A phenylalanine near the end of a helix, just before the C-terminal tail, marks this site on small ribosomal subunit protein bS18 from Pseudomonadota. The binder is an antibody Fv. Nothing here has been assayed, and both the structures and the effects on binding are a model's predictions.

Target: MANKPFFRRRKVCPFSGDNAPVIDYKDTRLLQRYISERGKIVPSRITAVSAKKQRELAAAIKRARFLALLPYAVK

Starting Fv: VH: QVQLVESGGGVVQPGRSLRLSCASSGFKLKISKEHWVRQPPGKGLEWVAFILDDGSKKYYSDSVKGRFTISRDNSKNTVYLQMNSLRAEDTALYYCARHEMDELRDEESWYWGQGTLVTVSS VL: EIVLTQSPSSLSASVQDRVTITCRASQVTGNNFAWFQQKPGKAPKLLIYAVSNLQSGVPSRFRGSGSGTDFTLTISSLQPEDFATYYCQQKPFKYETFGGGTKVDIK

This is the structural model for those sequences.
Amino acid sequence: MANKPFFRRRKVCPFSGDNAPVIDYKDTRLLQRYISERGKIVPSRITAVSAKKQRELAAAIKRARFLALLPYAVK
Amino acid sequence: QVQLVESGGGVVQPGRSLRLSCASSGFKLKISKEHWVRQPPGKGLEWVAFILDDGSKKYYSDSVKGRFTISRDNSKNTVYLQMNSLRAEDTALYYCARHEMDELRDEESWYWGQGTLVTVSS
Amino acid sequence: EIVLTQSPSSLSASVQDRVTITCRASQVTGNNFAWFQQKPGKAPKLLIYAVSNLQSGVPSRFRGSGSGTDFTLTISSLQPEDFATYYCQQKPFKYETFGGGTKVDIK
């Protein structure tokens, strides 16, 4: 008989809840956690970021790039 | 909406210093970069430097790094370019320019002054 | 260092011609890319930002396109007031660069 499968932890949006970090375009260390090594914004299916927070995150990254606080994507 | 006026250009000898000013007026958005961009006579545009809206970050082209300093005085609505160790290749019309982001409309705008001429010759 | 190479450096065209100007970046840096128009004796004027967004007050005959390292400004029906020099600009991290310019003469 095969062993019972183990339950896996479910990911929840890192920006939900009372202690969630604030999305701030000046907080480049936070923003960089959601940017791949090539500079693309990591898809929400990977990060579990909600649709609303994903839009806020993308806007903050765009603003940080405008202000030269973050680099742009590379090929 | 934003008006920019450069001043402080003139004729100077190589090795000397000059300070340019860019006075701004009108309704300004908060998210901005303020620039110096130069144009040698009969030639193209060359970026010199920019400074962020809060003055915290300053960036320079390699051609001027170590010789030029951009700064701002918010109480006077003025951006400065201190140019030290001037060379003949620094001869140009110097524009100040303001690049703004309208976060509500997700739009960008550029405003330019008329330019101030700097001539570096013996 | 990023170099922007514009082609052609100059051209002459008739009123109502379709004009195409290209700008090639030496490497990919992203979509913070703009086109400026400069008339003699005047400061530059923004035409297009973020590759393809037309600035307010700019006629719809101007279009921007491109991706990667290759970018294009198109004027679909050249008008007499379009006599000017055109510059591309890219703003990679912590610096900015302009192309060498394209002078457009109206026949």
């Amino acid at each position: 008989m095969a062993n019972k499968p183990f339950f896996r932890r479910r990911k929840v949006c890192p920006f939900s809840g009372d202690n969630a970090p604030v999305i701030d375009y000046k907080d480049t260390r936070l923003l960089q956690r959601y940017i791949s090594e090539r500079g693309k914004i990591v898809p929400s299916r990977i990060t579990a970021v909600s649709a609303k927070k994903q839009r806020e995150l993308a806007a903050a990254i765009k603003r940080a790039r405008f202000l030269a606080l973050l680099p742009y994507a590379v090929k | 909406q934003v008006q920019l006026v450069e001043s402080g250009g003139g004729v100077v000898q190589p090795g000397r210093s000059l300070r340019l000013s860019c006075a701004s007026s009108g309704f300004k958005l908060k998210i901005s970069k303020e620039h110096w961009v130069r144009q040698p006579p009969g030639k193209g545009l060359e970026w010199v430097a920019f400074i962020l809206d809060d003055g915290s970050k300053k960036y320079y082209s390699d051609s001027v790094k170590g010789r030029f300093t951009i700064s701002r005085d918010n109480s006077k609505n003025t951006v400065y370019l201190q140019m030290n160790s001037l060379r003949a290749e620094d001869t140009a019309l110097y524009y100040c320019a303001r690049h703004e982001m309208d976060e509500l409309r997700d739009e960008e705008s550029w405003y330019w002054g008329q330019g101030t001429l700097v001539t570096v010759s013996s | 260092e990023i170099v922007l190479t514009q082609s052609p450096s100059s051209l002459s065209a008739s009123v109502q011609d379709r004009v195409t100007i290209t700008c090639r970046a030496s490497q990919v840096t992203g979509n913070n890319f703009a086109w400026f128009q400069q008339k003699p004796g005047k400061a530059p004027k923004l035409l297009i930002y973020a590759v393809s967004n037309l600035q307010s007050g700019v006629p719809s005959r101007f279009r921007g396109s491109g991706s990667g390292t290759d970018f294009t400004l198109t004027i679909s029906s050249l008008q007499p007031e379009d006599f000017a020099t055109y510059y591309c600009q890219q703003k990679p991290f912590k610096y900015e660069t302009f192309g060498g310019g394209t002078k457009v003469d109206i026949k």

Numbering runs sequentially along each chain. H: and L: mark the binder's heavy and light chains, and unprefixed residues belong to the target. The phenylalanine, Phe66, shares its helix with Lys62, Arg63 and Leu67, and the tail runs from Ala68 to Lys75. Each design is built on, and compared with, the best so far, called the incumbent.

H:L52F + H:H99Y is predicted to destabilize the complex greatly. In the starting Fv, H:Leu52 in CDR-H2 rests on Leu67, and H:His99 in CDR-H3 lies against Phe66. Both replacements are larger and may crowd the helix, but the model cannot place this variant reliably, so there are no new contacts to interpret.

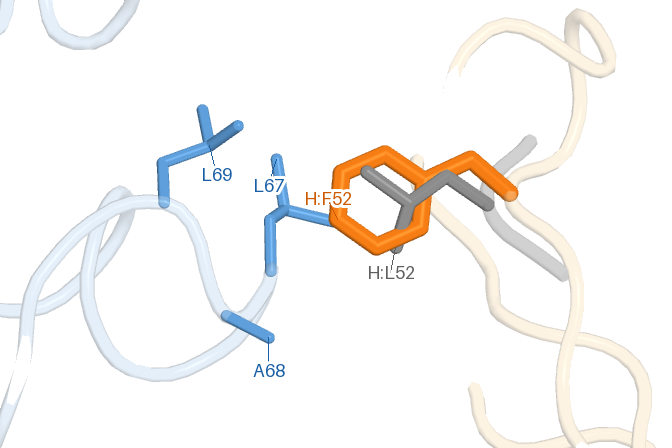
H:L52F laid onto the starting pose near Leu67, Ala68 and Leu69, with the old side chain gray, the new one orange and target residues blue. Here and below, any dashes link polar atoms that lie close in one sampled model; a bond that most other predictions lack is treated as absent in the text.

With H:D106Q + H:E108R, both in CDR-H3, predicted binding is weaker. H:Asp106 forms a salt bridge with Lys62, whereas the neutral glutamine finds no lasting partner. H:Arg108 lies against Phe66, which the glutamate only grazes, and hydrogen-bonds to Tyr72. Despite these gains, removing two acids and adding a base may suit this basic target poorly.

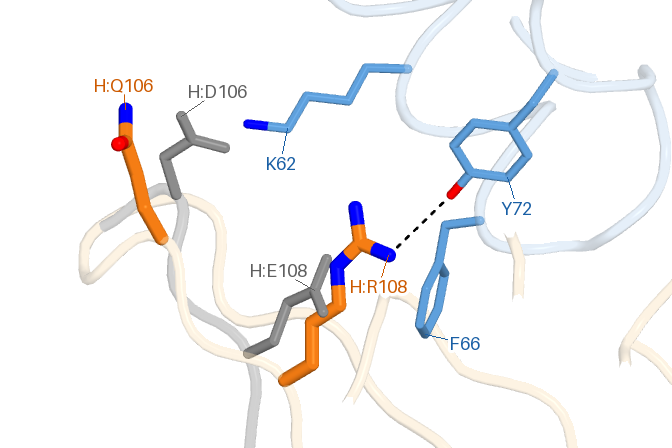
H:E108R and H:D106Q with Lys62, Phe66 and Tyr72.

H:L52I outperforms the starting Fv in silico and becomes the incumbent. Isoleucine meets Leu67 just as leucine does, so the contacts alone do not explain the gain. It is equally large and hydrophobic but branches closer to the backbone, which may give a snugger fit.

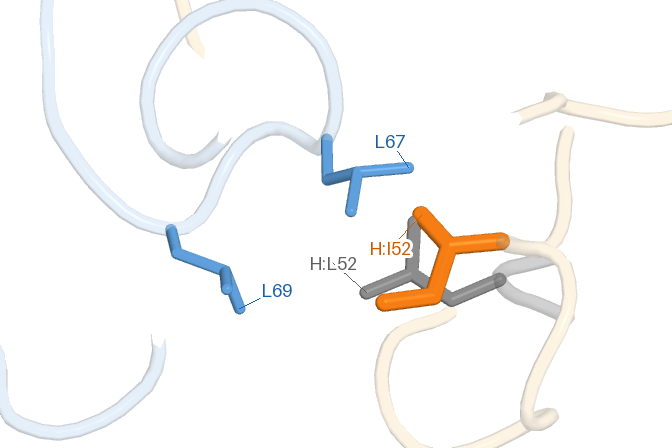
H:L52I beside Leu67 and Leu69.

For H:M101L + H:E103Y in CDR-H3, predicted binding is reduced. Leucine keeps the methionine's contacts with Lys62 and Phe66. The tyrosine gives up the salt bridge between H:Glu103 and Arg63 and leans on Ala59 instead. Trading a charge pair for contact with a small alanine is the likelier cost, though neither change is tested alone.

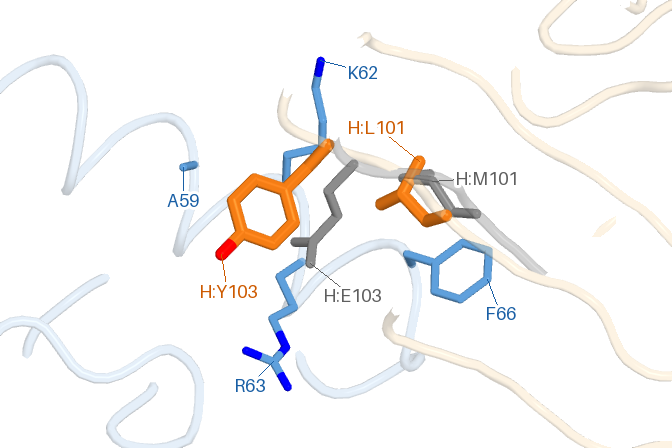
H:M101L and H:E103Y with Ala59, Lys62, Arg63 and Phe66.

H:I31P + H:M101L is superior by the score, and both changes enter the incumbent. In CDR-H1, H:Pro31 retains the isoleucine's contacts with Arg63 and Phe66 and also reaches Leu67. H:Leu101 stays on Phe66 but drops the contact with Lys62. Proline's compact ring may fit the helix surface while stiffening the loop, but the gain can only be credited to the pair.

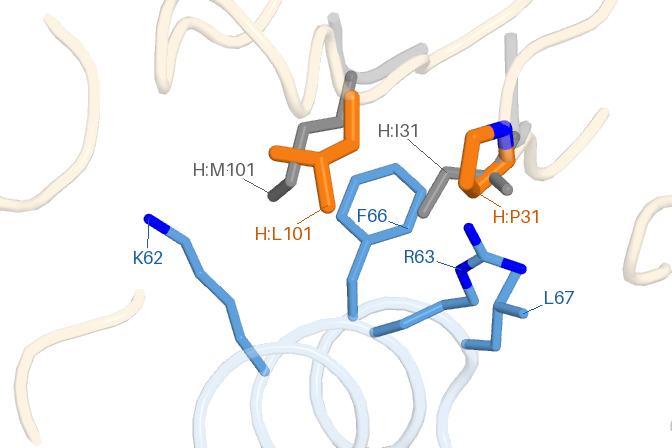
H:I31P and H:M101L with Lys62, Arg63, Phe66 and Leu67.

Predicted binding is much weaker with H:P31E + L:F93Y. H:Glu31 still touches Arg63 and Phe66 and adds a salt bridge to Arg63, but it loses Leu67. In CDR-L3, L:Tyr93 covers the same stretch as the phenylalanine, Ala68 through Pro71. Both changes bring polar groups to largely nonpolar surfaces, where shedding water may cost more than the salt bridge returns.

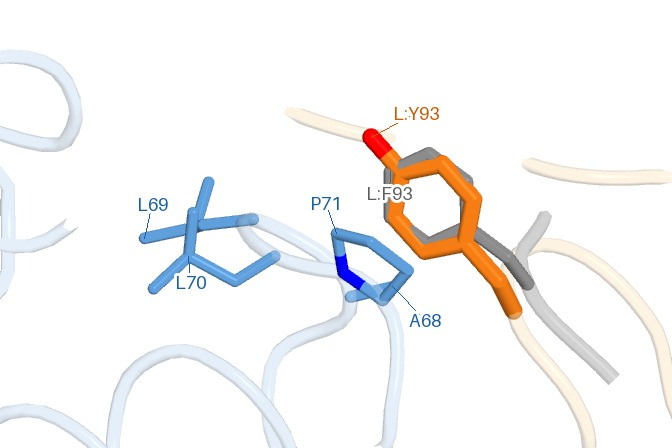
L:F93Y against Ala68, Leu69, Leu70 and Pro71.

H:S32T + L:G30E leaves predicted binding essentially unchanged, and the incumbent stays. Serine and threonine at H:32 both merely brush Phe66 and Leu67. In CDR-L1, L:Gly30 skims Ala73, while the glutamate settles against Tyr72. That extra contact brings no evident net benefit.

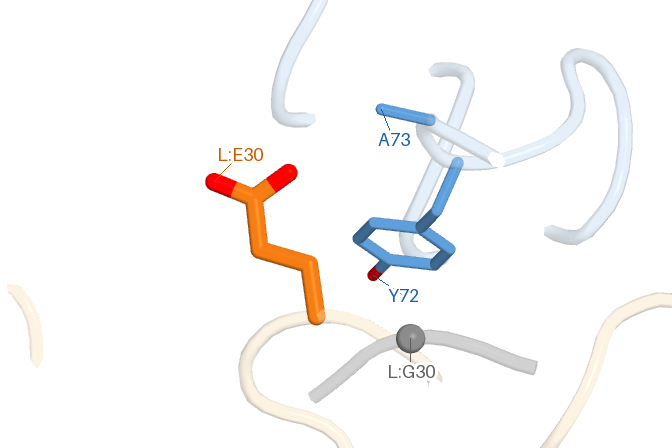
L:G30E near Tyr72 and Ala73.

H:S32N is about level with the incumbent by the score and is not kept. Asparagine is as marginal to Phe66 and Leu67 as serine, although H:Leu101 regains contact with Lys62. Position H:32 appears to lie at the rim, where small polar side chains are interchangeable.

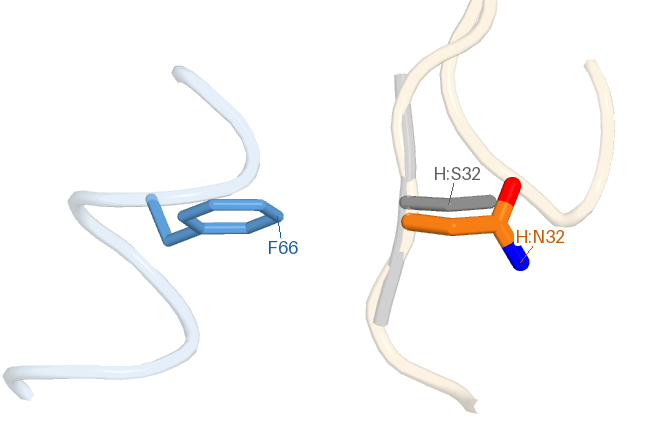
H:S32N beside Phe66.

With H:D106R + L:V28I, predicted binding is about the same, so neither change is adopted. The arginine loses the aspartate's salt bridge to Lys62 and makes no steady contact of its own. In CDR-L1, L:Ile28 grazes Lys75 as well as Val74, which the valine already skims. Either the Lys62 bridge is worth little, or the isoleucine offsets its loss.

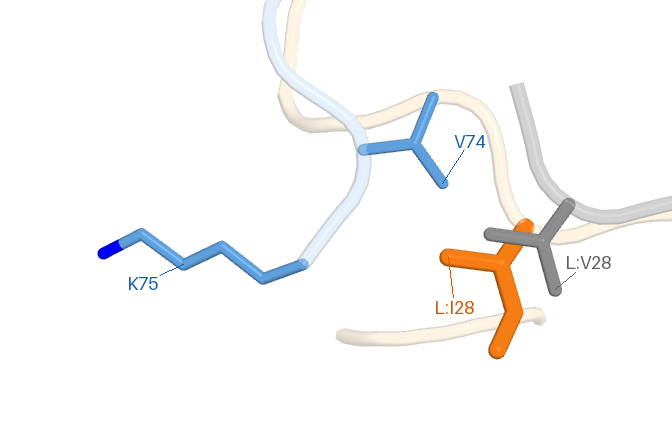
L:V28I near Val74 and Lys75.

H:D106E + L:F93V underperforms in silico. The longer acid preserves the salt bridge with Lys62. Valine still touches Ala68 and Pro71 but loses Leu69 and Leu70, both of which the phenylalanine ring reaches. The reduced hydrophobic cover is the more plausible cause.

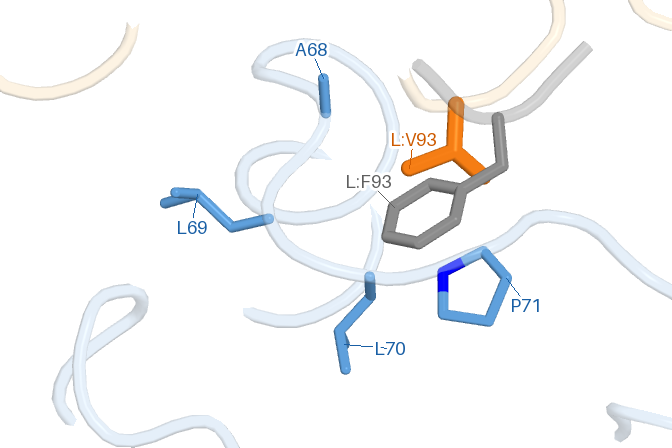
L:F93V with Ala68, Leu69, Leu70 and Pro71.

H:E103D + L:F93Y is inferior by the score. The shorter acid still pairs with Arg63, while L:Tyr93 keeps Ala68, Leu70 and Pro71 but here loses Leu69. Both designs carrying this tyrosine fall behind, which suggests that its hydroxyl is unwelcome, although a second change accompanies it each time.

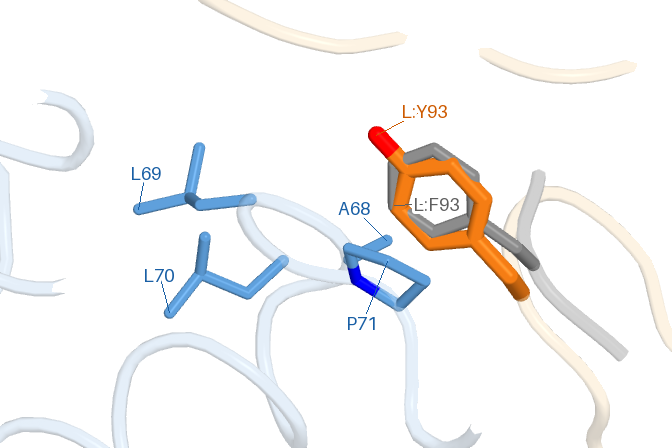
L:F93Y with Ala68, Leu69, Leu70 and Pro71.

H:I52M + H:L101V is predicted to destabilize the complex severely. H:Met52 sits on Leu69 rather than Leu67, H:Val101 touches Leu67 in addition to Phe66, and the whole pose shifts. H:Pro31 loses Phe66 and Leu67, the hydrogen bond from H:Lys33 moves from the backbone of Phe66 to that of Leu67, and H:Asp54 meets Lys26. Both replacements are hydrophobic, so shape probably matters as well as greasiness in holding the helix in place.

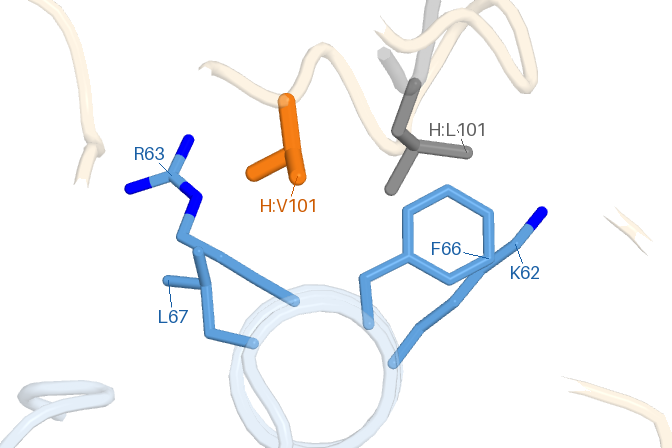
H:L101V with Lys62, Arg63, Phe66 and Leu67.

Predicted binding is sharply reduced by H:I52R + H:D106G. The arginine keeps the isoleucine's contact with Leu67 and extends to Leu69, placing a charged residue against two leucines. Glycine gives up the salt bridge and hardly reaches Lys62. Since an earlier design loses that bridge with little net effect, H:Arg52 is the stronger suspect, though glycine could also loosen CDR-H3.

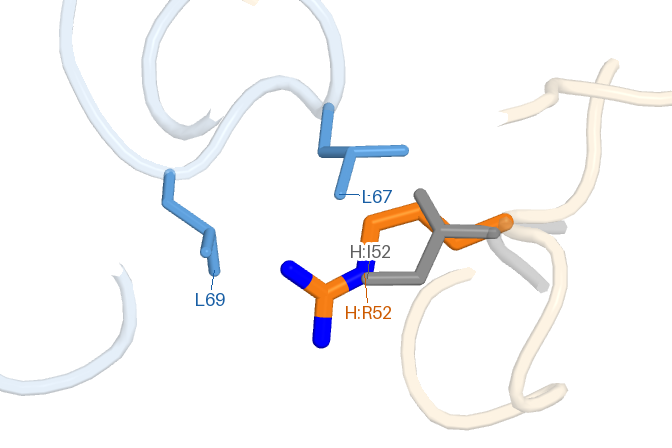
H:I52R beside Leu67 and Leu69.

With H:K57V + L:G30S, predicted binding is stronger, and this design becomes the incumbent. In CDR-H2, H:Lys57 lies against Leu69, whereas valine only skims Ala68 and Leu69. L:Ser30 lightly touches the tail from Tyr72 to Lys75, where glycine grazes only Ala73, and neighboring L:Thr29 gains a backbone-to-backbone hydrogen bond with Lys75. The benefit may come from securing the tail, from removing a positive charge near a basic target, or from both.

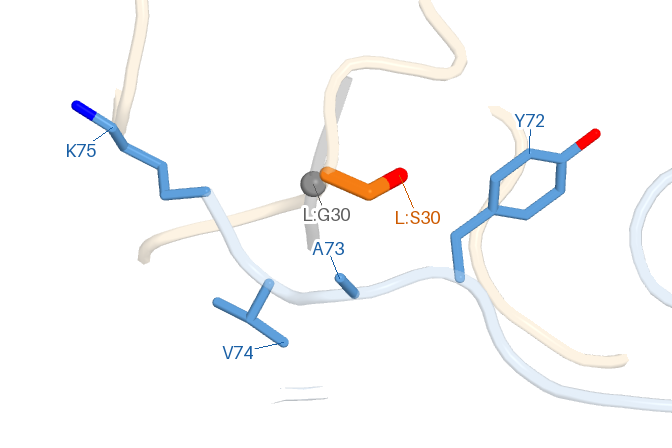
L:G30S along Tyr72, Ala73, Val74 and Lys75.

L:F93V on its own underperforms the incumbent in silico. Valine again holds Ala68 and Pro71 while losing Leu69 and Leu70. Farther along the tail, L:Val28 loses its packing on Val74 and L:Thr29 its hydrogen bond to Lys75. This change is therefore enough to weaken predicted binding, perhaps because the ring positions the tail for CDR-L1.

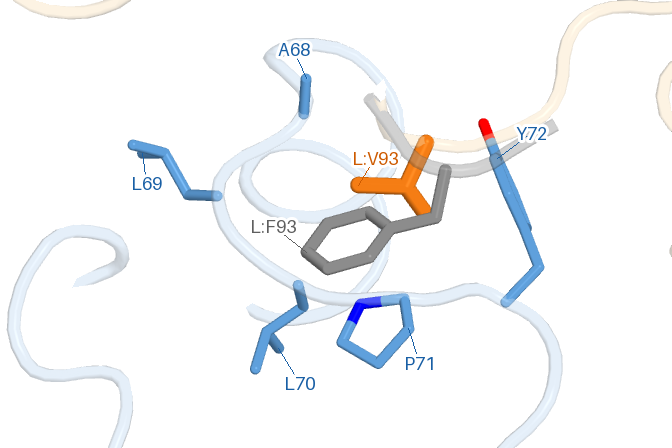
L:F93V with the tail from Ala68 to Tyr72.

The best design overall carries H:I31P + H:L52I + H:K57V + H:M101L + L:G30S. Its predicted binding is far stronger than that of the starting Fv, and its interface is modelled with confidence.

Final Fv: VH: QVQLVESGGGVVQPGRSLRLSCASSGFKLKPSKEHWVRQPPGKGLEWVAFIIDDGSVKYYSDSVKGRFTISRDNSKNTVYLQMNSLRAEDTALYYCARHELDELRDEESWYWGQGTLVTVSS VL: EIVLTQSPSSLSASVQDRVTITCRASQVTSNNFAWFQQKPGKAPKLLIYAVSNLQSGVPSRFRGSGSGTDFTLTISSLQPEDFATYYCQQKPFKYETFGGGTKVDIK

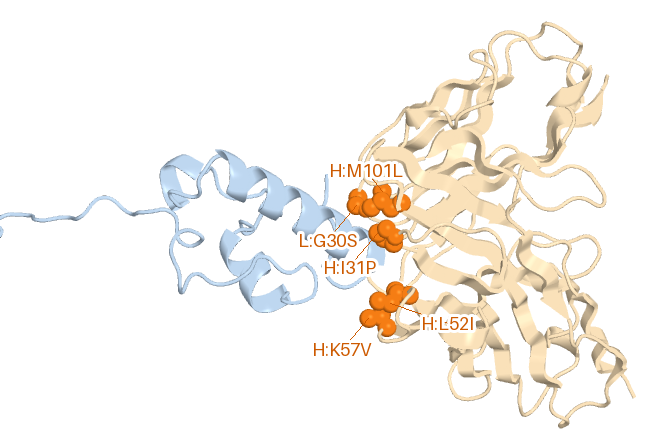
The final complex, with the target pale blue, the binder pale orange and the side chains that differ from the start as orange spheres.

The predictions favor a compact, mostly nonpolar surface around Phe66 and Leu67. H:Pro31, H:His99 and H:Leu101 surround Phe66, and H:Lys33 hydrogen-bonds to its backbone. Leu67 is best served by isoleucine at H:52. Designs with phenylalanine, methionine or arginine there all fare much worse, though each carries a second change.

Along the tail, the predictions favor phenylalanine at L:93, spanning Ala68 to Pro71, with H:Phe50 on Ala68 and L:Asn32 on Tyr72. L:Val28 and the backbone of L:Thr29 hold the tip. Serine at L:30 and valine at H:57 are favored as a pair, and H:32 tolerates small polar residues.

Acids meet the basic rim: H:Glu103 pairs with Arg63, H:Asp106 with Lys62 and H:Asp54 with Lys26. Glutamate at H:103 is the safest choice, while the need for an acid at H:106 is less clear. The predictions argue against shrinking L:93 and, more tentatively, against putting charges or hydroxyls on the hydrophobic patches, even when doing so adds a salt bridge.